The binder covers a mostly helical patch on an HNH endonuclease from Clostridium, where nonpolar side chains lie among polar and charged ones. All structures and changes in binding described here come from computation, not from measurement.

Target sequence: MSEKYCNECGTSYGVELHHIMSRKQLKPLEDCKHNHVNLCYNHHRDHKTGIHHNRKLYLKYRLIFQNYLEMHLLKDYLTREEIKAVLEIKDKPLDRLLKSITMHKGKYAREDVIIKCMADKKVTEDEILELEL

Starting binder, an 81-residue minibinder: NREFEEAKERFKEIVKRAVEVLDKVEKGKKVDKKIKEELIKLLKAIADYIEKHFPEEEDVKWIKRIARYLREILRELVNRN

Modelled complex:
Amino acid sequence: MSEKYCNECGTSYGVELHHIMSRKQLKPLEDCKHNHVNLCYNHHRDHKTGIHHNRKLYLKYRLIFQNYLEMHLLKDYLTREEIKAVLEIKDKPLDRLLKSITMHKGKYAREDVIIKCMADKKVTEDEILELEL
Amino acid sequence: NREFEEAKERFKEIVKRAVEVLDKVEKGKKVDKKIKEELIKLLKAIADYIEKHFPEEEDVKWIKRIARYLREILRELVNRN
């Protein structure tokens, strides 16, 4: 069984799983491995340096997940199975995710899927600029 | 715009190739350094072309960001060898 390491600093001590899109924000993606990152106490829960209190770190991981979606969901319209292959989640969570998205001839618009996976809030251009400072 | 859509399709093809390389590396497979270097050059060339010729298109922003992101990852893999 492999050791788990903090994605920010590489320590194996105090490492916990963090959900980029939290379970409260978007329950259907709780088991999506691309929505997960391992973080130590210092980068997860610390009230100064942890992701819950560090806006730049928070935006960094939201953008990493958004980039994953944008580089894997390449068709303008995607089938349910194409979306499932990218998210790697089970059928029931997938159905819950897609329930609110309008279909066009049995397919889902790429932008609607990405926005839904980002809990209705994509990383904005201003936020991207903030990361680059 | 027909010309933009053609360029965007070319970009998507290059991204698909880059993603396939990343998947192989994640699975522990070796990928030739020259292939990674070619993809870095192609990503830059197509993104620069799109920005120059179609700057008004909404998709240009995410195209540039994804191209830069993939180039950074591929560059890191080339340097690790």

The patch includes the target's helical residues Leu63, Asn67, Glu70, Met71 and His72, the loop residues Leu74 and Asp76, and Arg110, Glu125 and Ile128 from other helices. The binder meets it with helices 1 and 3. Every mutation is in the binder, and each trial is compared with the baseline, the best design so far.

Problem 1. In helix 3, Ile66 packs against the target's Asn67, Glu70 and Met71, and Tyr69 against Asn67 and Met71. What happens with leucine in place of Ile66 and histidine in place of Tyr69?

Solution. The pair is predicted to impair binding severely, and no reliable complex emerges. Both mutations reshape the surface facing Met71, but this trial cannot separate their effects.

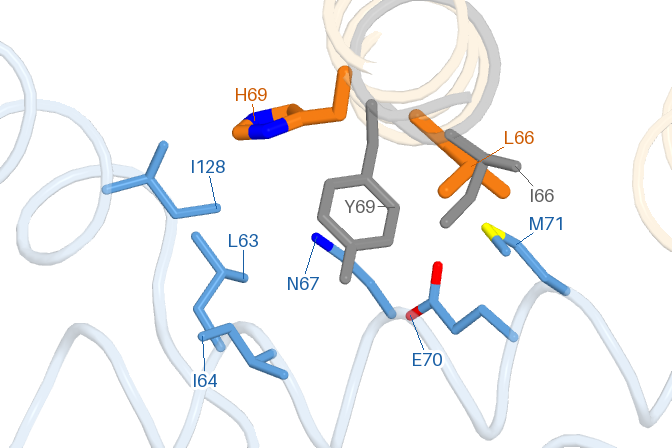
Leu66 and His69 near target Asn67, Glu70 and Met71, with old side chains gray, new ones orange and target residues blue. These views use one predicted model apiece and draw its polar contacts as dashes; the description keeps to bonds found in a majority of the models.

Problem 2. Leu70, in helix 3, rests on the target's Met71. How does phenylalanine in place of Leu70 fare?

Solution. Predicted binding is much weaker, and the binder's placement becomes uncertain. Both side chains are nonpolar, so the larger, rigid ring probably fits poorly here.

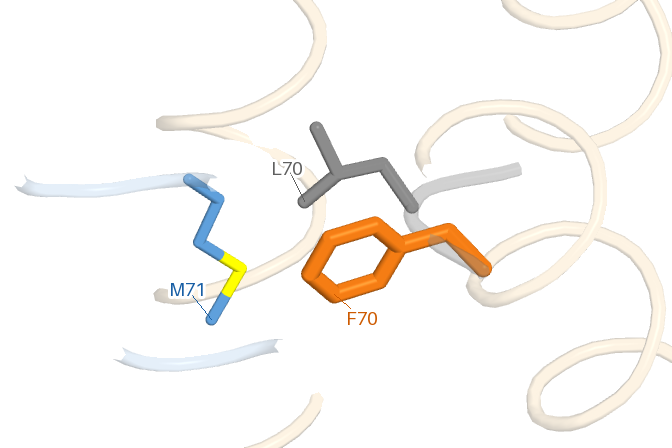
Phe70 with target Met71.

Problem 3. Lys64, in helix 3, makes no lasting contact with the target. What does valine in place of Lys64 do?

Solution. The predicted effect is positive, and Val64 joins the baseline. Valine makes no lasting contact either, so the interface does not explain the gain. An effect within the binder itself is possible.

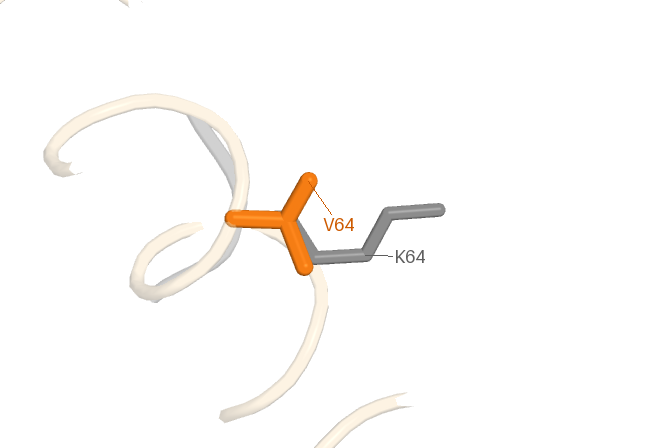
Val64, with no target residue near enough to draw.

Problem 4. Arg65, in helix 3, packs against the target's Leu63 and Ile128, hydrogen-bonds to Asn67 and forms a salt bridge with Glu70. What follows from histidine in place of Arg65?

Solution. Predicted binding is far weaker. Histidine keeps the packing and the hydrogen bond but loses the salt bridge. Being shorter and mostly uncharged, it is a poor partner for Glu70, which likely accounts for the loss.

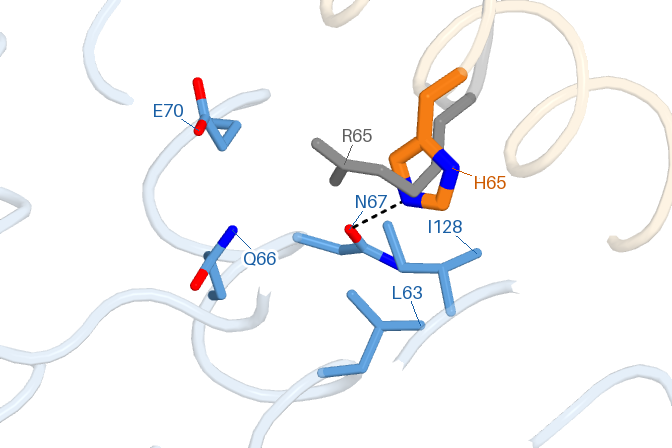
His65 among target Leu63, Asn67, Glu70 and Ile128.

Problem 5. Glu5, in helix 1, lies near the target's Asp76, which is also negative. What is the effect of arginine in place of Glu5?

Solution. Predicted binding is essentially unchanged, and the baseline keeps Glu5. Arginine removes the like-charge pairing but finds no steady partner, suggesting that the repulsion costs little.

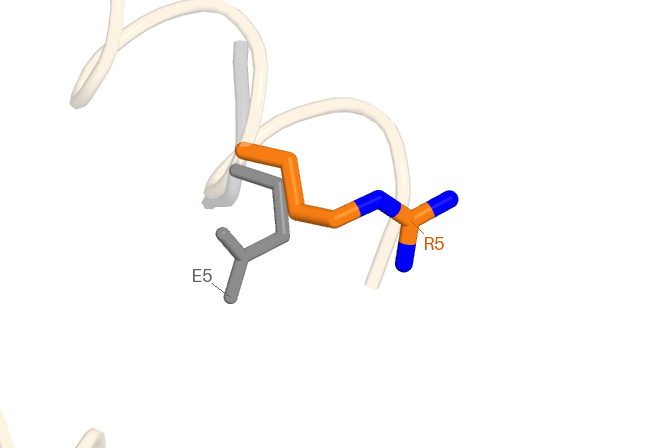
Arg5, with no target residue close enough to show.

Problem 6. Tyr69 lies against the target's Asn67 and Met71. What happens with phenylalanine in place of Tyr69?

Solution. The predicted effect is strongly negative, with no dependable binding position. Only the hydroxyl is removed, so that group appears to matter, although the baseline shows no steady hydrogen bond from it to the target.

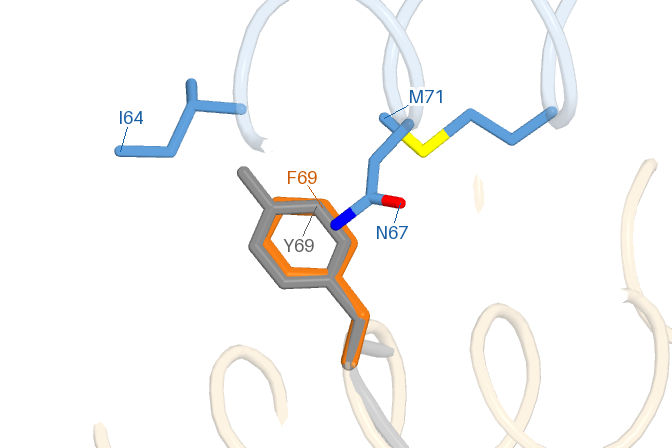
Phe69, overlaid on the baseline's pose, near target Ile64, Asn67 and Met71.

Problem 7. At the same contact with the target's Asn67 and Met71, what does histidine in place of Tyr69 do alone?

Solution. It is predicted to impair binding greatly, leaving the complex poorly defined. Histidine offers a polar ring but has less reach, so the site may need both tyrosine's size and its polar tip. This mutation could account for trial 1 without any harm from Leu66.

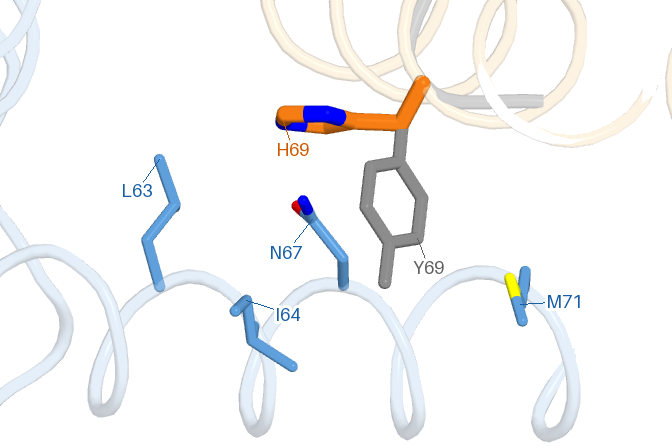
His69, overlaid on the baseline's pose, near target Leu63, Ile64, Asn67 and Met71.

Problem 8. Val15, in helix 1, touches the target's Met71 and Leu74, while Glu58, in helix 3, has no steady target contact. What comes of alanine in place of Val15 and proline in place of Glu58?

Solution. Predicted binding is weaker. Ala15 touches Leu74 but not Met71, and Pro58 gains no partner. The binder's Trp62 trades its packing on Glu70 for Leu74, Arg65 loses Leu63, and Leu70 loses Met71. The smaller side chain, a proline-altered backbone or both may shift the interface.

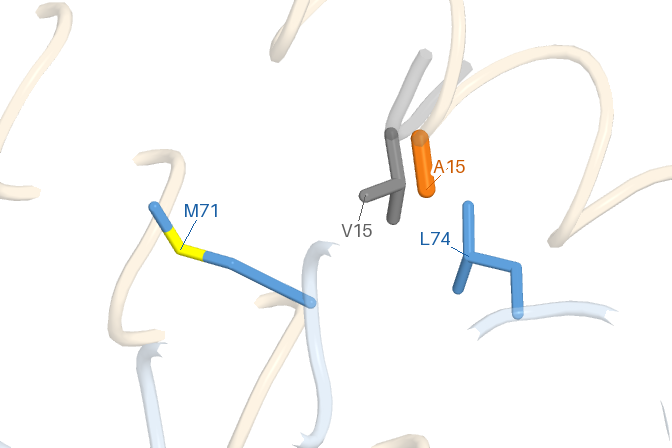
Ala15 with target Met71 and Leu74.

Problem 9. Lys8, in helix 1, forms a salt bridge with the target's Asp76, and Tyr69 meets Asn67 and Met71. How does histidine in place of Lys8 fare alongside phenylalanine in place of Tyr69?

Solution. The predicted effect is heavily negative, and no trustworthy arrangement is found. Phe69 did as much alone, so the cost of changing Lys8 remains unknown.

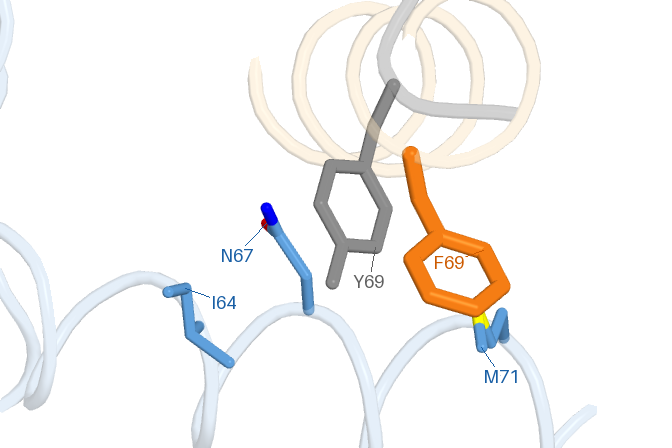
Phe69, superimposed on the baseline's pose, beside target Ile64, Asn67 and Met71.

Problem 10. Lys61, in helix 3, packs against the target's Glu125, and Ile66 against Asn67, Glu70 and Met71. What results from histidine in place of Lys61 and alanine in place of Ile66?

Solution. Predicted binding is much weaker, with the binder's position in doubt. Alanine may leave a gap, and histidine gives up a full positive charge beside an acid. Either could be responsible.

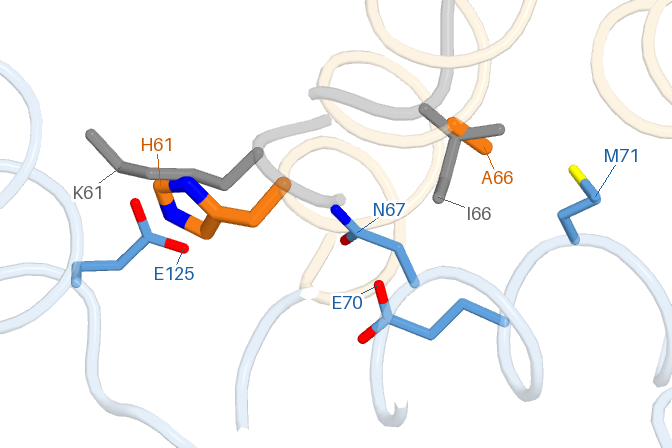
His61 and Ala66 with target Asn67, Glu70, Met71 and Glu125.

Problem 11. Val19, in helix 1, rests on the target's His72, and Ile66 on Asn67, Glu70 and Met71. What about glutamine in place of Val19 and valine in place of Ile66?

Solution. Together they are predicted to impair binding sharply, and the model offers no convincing complex. One contact turns polar while the other shrinks, so packing may suffer at either.

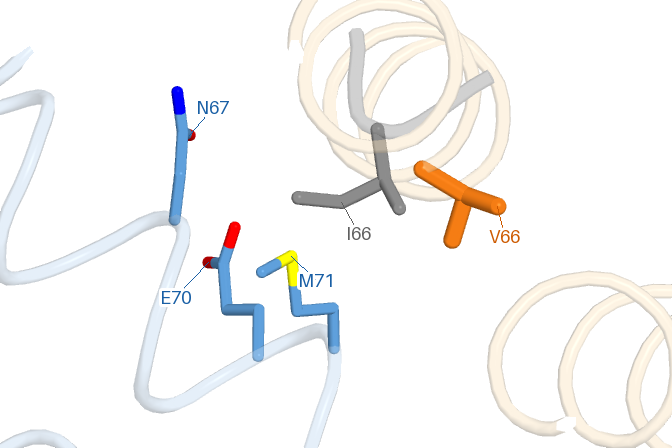
Val66, laid onto the baseline's pose, near target Asn67, Glu70 and Met71.

Problem 12. Starting again from Val19 on the target's His72 and Ile66 on Asn67, Glu70 and Met71, what do leucine in place of Val19 and alanine in place of Ile66 do?

Solution. The predicted effect is strongly negative, and the docking is unreliable. Ala66 is shared with trial 10, which casts suspicion on its small size, though neither trial isolates it.

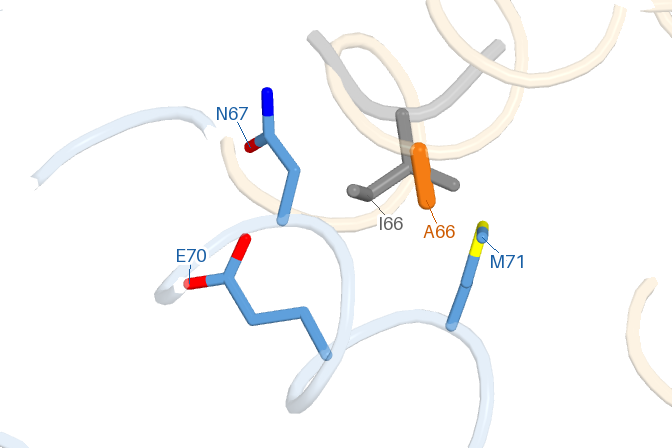
Ala66 with target Asn67, Glu70 and Met71.

Problem 13. Arg65 engages the target's Leu63, Asn67, Glu70 and Ile128, and Leu70 touches Met71. What happens with alanine in place of Arg65 and phenylalanine in place of Leu70?

Solution. Predicted binding is far weaker, and no clear placement survives. Phe70 was damaging by itself, and alanine's methyl group cannot supply arginine's salt bridge or side-chain hydrogen bond, so both may contribute.

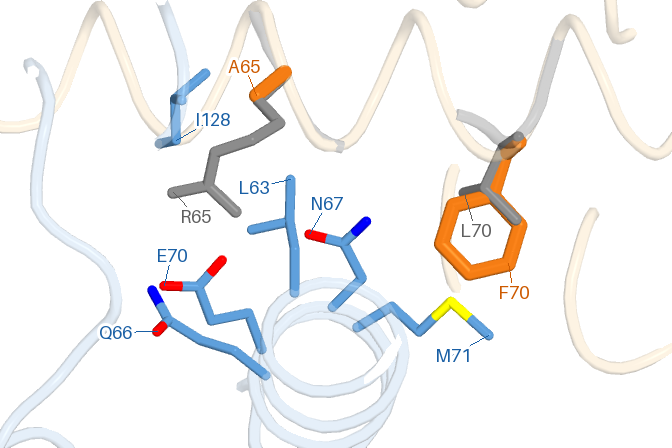
Ala65 and Phe70, overlaid on the baseline's pose, near target Leu63, Asn67, Glu70, Met71 and Ile128.

Problem 14. Ile66 contacts the target's Asn67, Glu70 and Met71, while Arg68, also in helix 3, forms a salt bridge with Glu132. What follows from proline in place of Ile66 and histidine in place of Arg68?

Solution. This combination is predicted to impair binding badly and yields no credible complex. Proline lacks the backbone NH that helical hydrogen bonding uses and may distort helix 3. Losing arginine's charge could add to the damage.

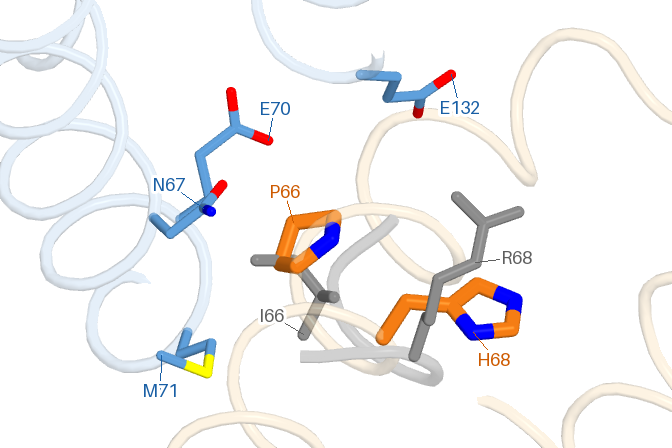
Pro66 and His68 with target Asn67, Glu70, Met71 and Glu132.

Problem 15. Lys12, in helix 1, packs on the target's Leu74, hydrogen-bonds to its backbone and forms a salt bridge with Asp76. Arg65 meets Leu63, Asn67, Glu70 and Ile128. How do serine in place of Lys12 and lysine in place of Arg65 fare?

Solution. Predicted binding is much weaker, and how the two proteins meet is unresolved. Serine lacks the reach and charge used at the loop, while lysine keeps arginine's charge but not its broad hydrogen-bonding tip. Either loss might suffice.

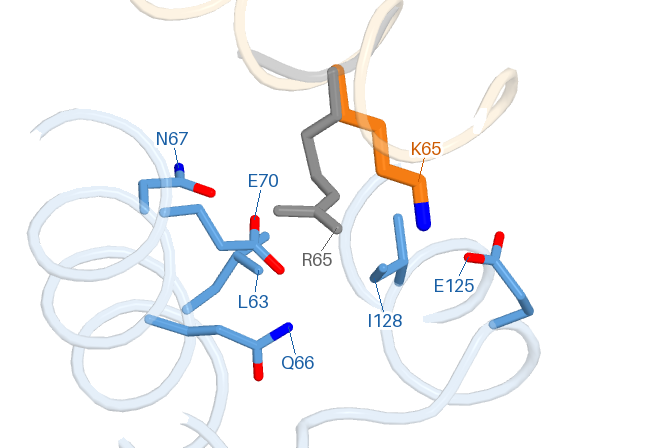
Lys65, laid onto the baseline's pose, among target Leu63, Asn67, Glu70, Glu125 and Ile128.

Problem 16. Neither Leu42, in helix 2, nor Arg71, in helix 3, steadily touches the target. What is the effect of glutamate in place of Leu42 and glutamate in place of Arg71?

Solution. The pair is predicted to improve binding, and both join Val64 in the baseline. Neither glutamate gains a steady target contact. The binder's Glu5 no longer sits close to Asp76, but removing that repulsion made little difference in trial 5. The contacts leave the gain unexplained, and neither mutation can be credited alone.

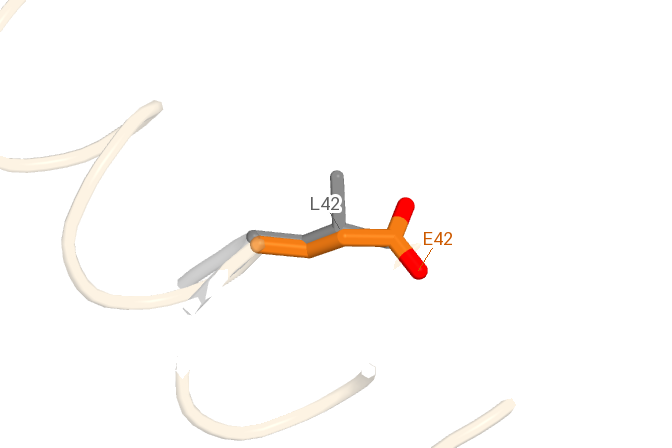
Glu42, with no target residue near enough to draw.

Problem 17. Ile66 and Tyr69 both touch the target's Asn67 and Met71, and Ile66 also touches Glu70. What comes of phenylalanine in place of Ile66 and histidine in place of Tyr69?

Solution. The predicted effect is severely negative, without a reliable bound structure. His69 is the likely cause, given trial 7, so little can be learned about Phe66.

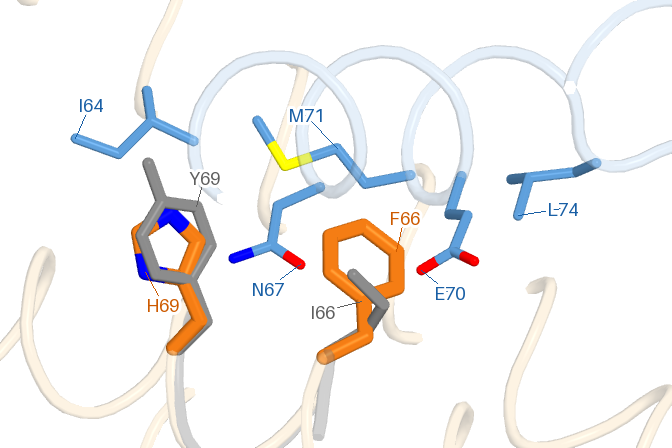
Phe66 and His69, overlaid on the baseline's pose, near target Asn67, Glu70, Met71 and Leu74.

Problem 18. Val19 touches the target's His72, and Ile66 touches Asn67, Glu70 and Met71. What happens with isoleucine in place of Val19 and asparagine in place of Ile66?

Solution. Predicted binding is about the same, and neither mutation is kept. Ile19 reaches Met71 as well as His72. Asn66 packs against Asn67 and Met71 and hydrogen-bonds to Glu70. The binder's Lys16 gains packing on Leu74, while Val15 loses it and Lys12 loses its salt bridge with Asp76. Gains and losses may cancel, and position 66 apparently accepts a polar residue, at least alongside Ile19.

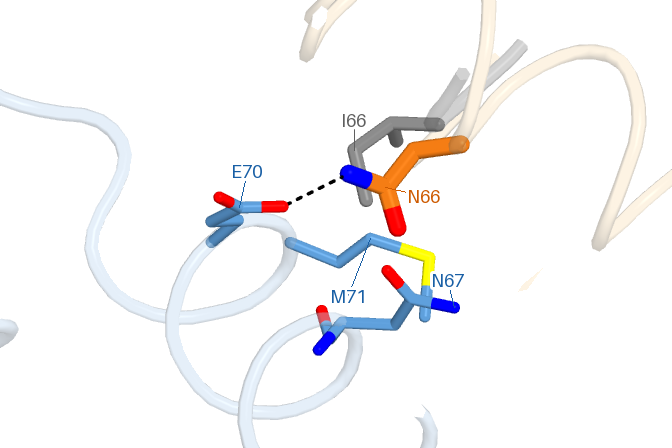
Asn66 with target Asn67, Glu70 and Met71.

The best design is that of trial 16, carrying Val64, Glu42 and Glu71. Its predicted binding is far stronger than the starting binder's, and its interface is modelled with confidence, although none of the three mutations steadily touches the target.

Final sequence: NREFEEAKERFKEIVKRAVEVLDKVEKGKKVDKKIKEELIKELKAIADYIEKHFPEEEDVKWIVRIARYLEEILRELVNRN

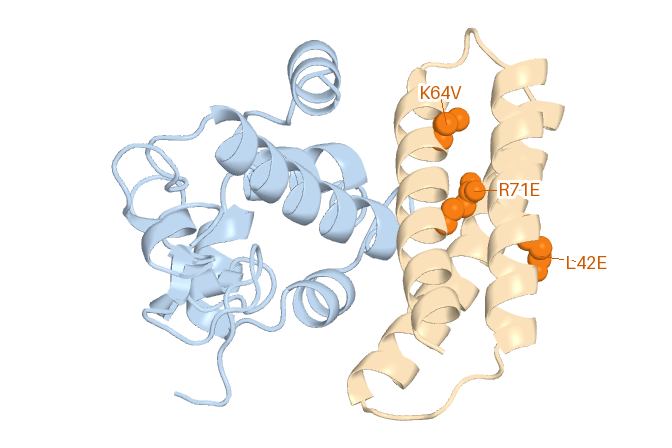
The final complex, with the target pale blue, the binder pale orange and side chains that differ from the start as orange spheres.

For this target, the predictions favor close packing around its Met71, bordered by positive side chains that meet its acids. The clearest evidence, from single mutations, supports three binder residues: Arg65, which bridges to Glu70 while contacting Leu63, Asn67 and Ile128; Tyr69, hydroxyl included, against Asn67 and Met71; and Leu70 against Met71. Position 66 seems to suit a medium-sized side chain, either isoleucine or, together with Ile19, asparagine.

With less direct support, the predictions favor keeping the branched nonpolar Val15 and Val19 over the target's Met71, His72 and Leu74, and the positive Lys8 and Lys12 by Asp76. Lys61 forms a salt bridge with Glu125 in the final model, and Trp62, never varied, packs against Glu70 and Arg110. The predictions argue against histidine at binder position 65, histidine or phenylalanine at 69 and phenylalanine at 70, and more tentatively against alanine or proline at 66. They favor preserving this contact surface and seeking gains at positions away from it.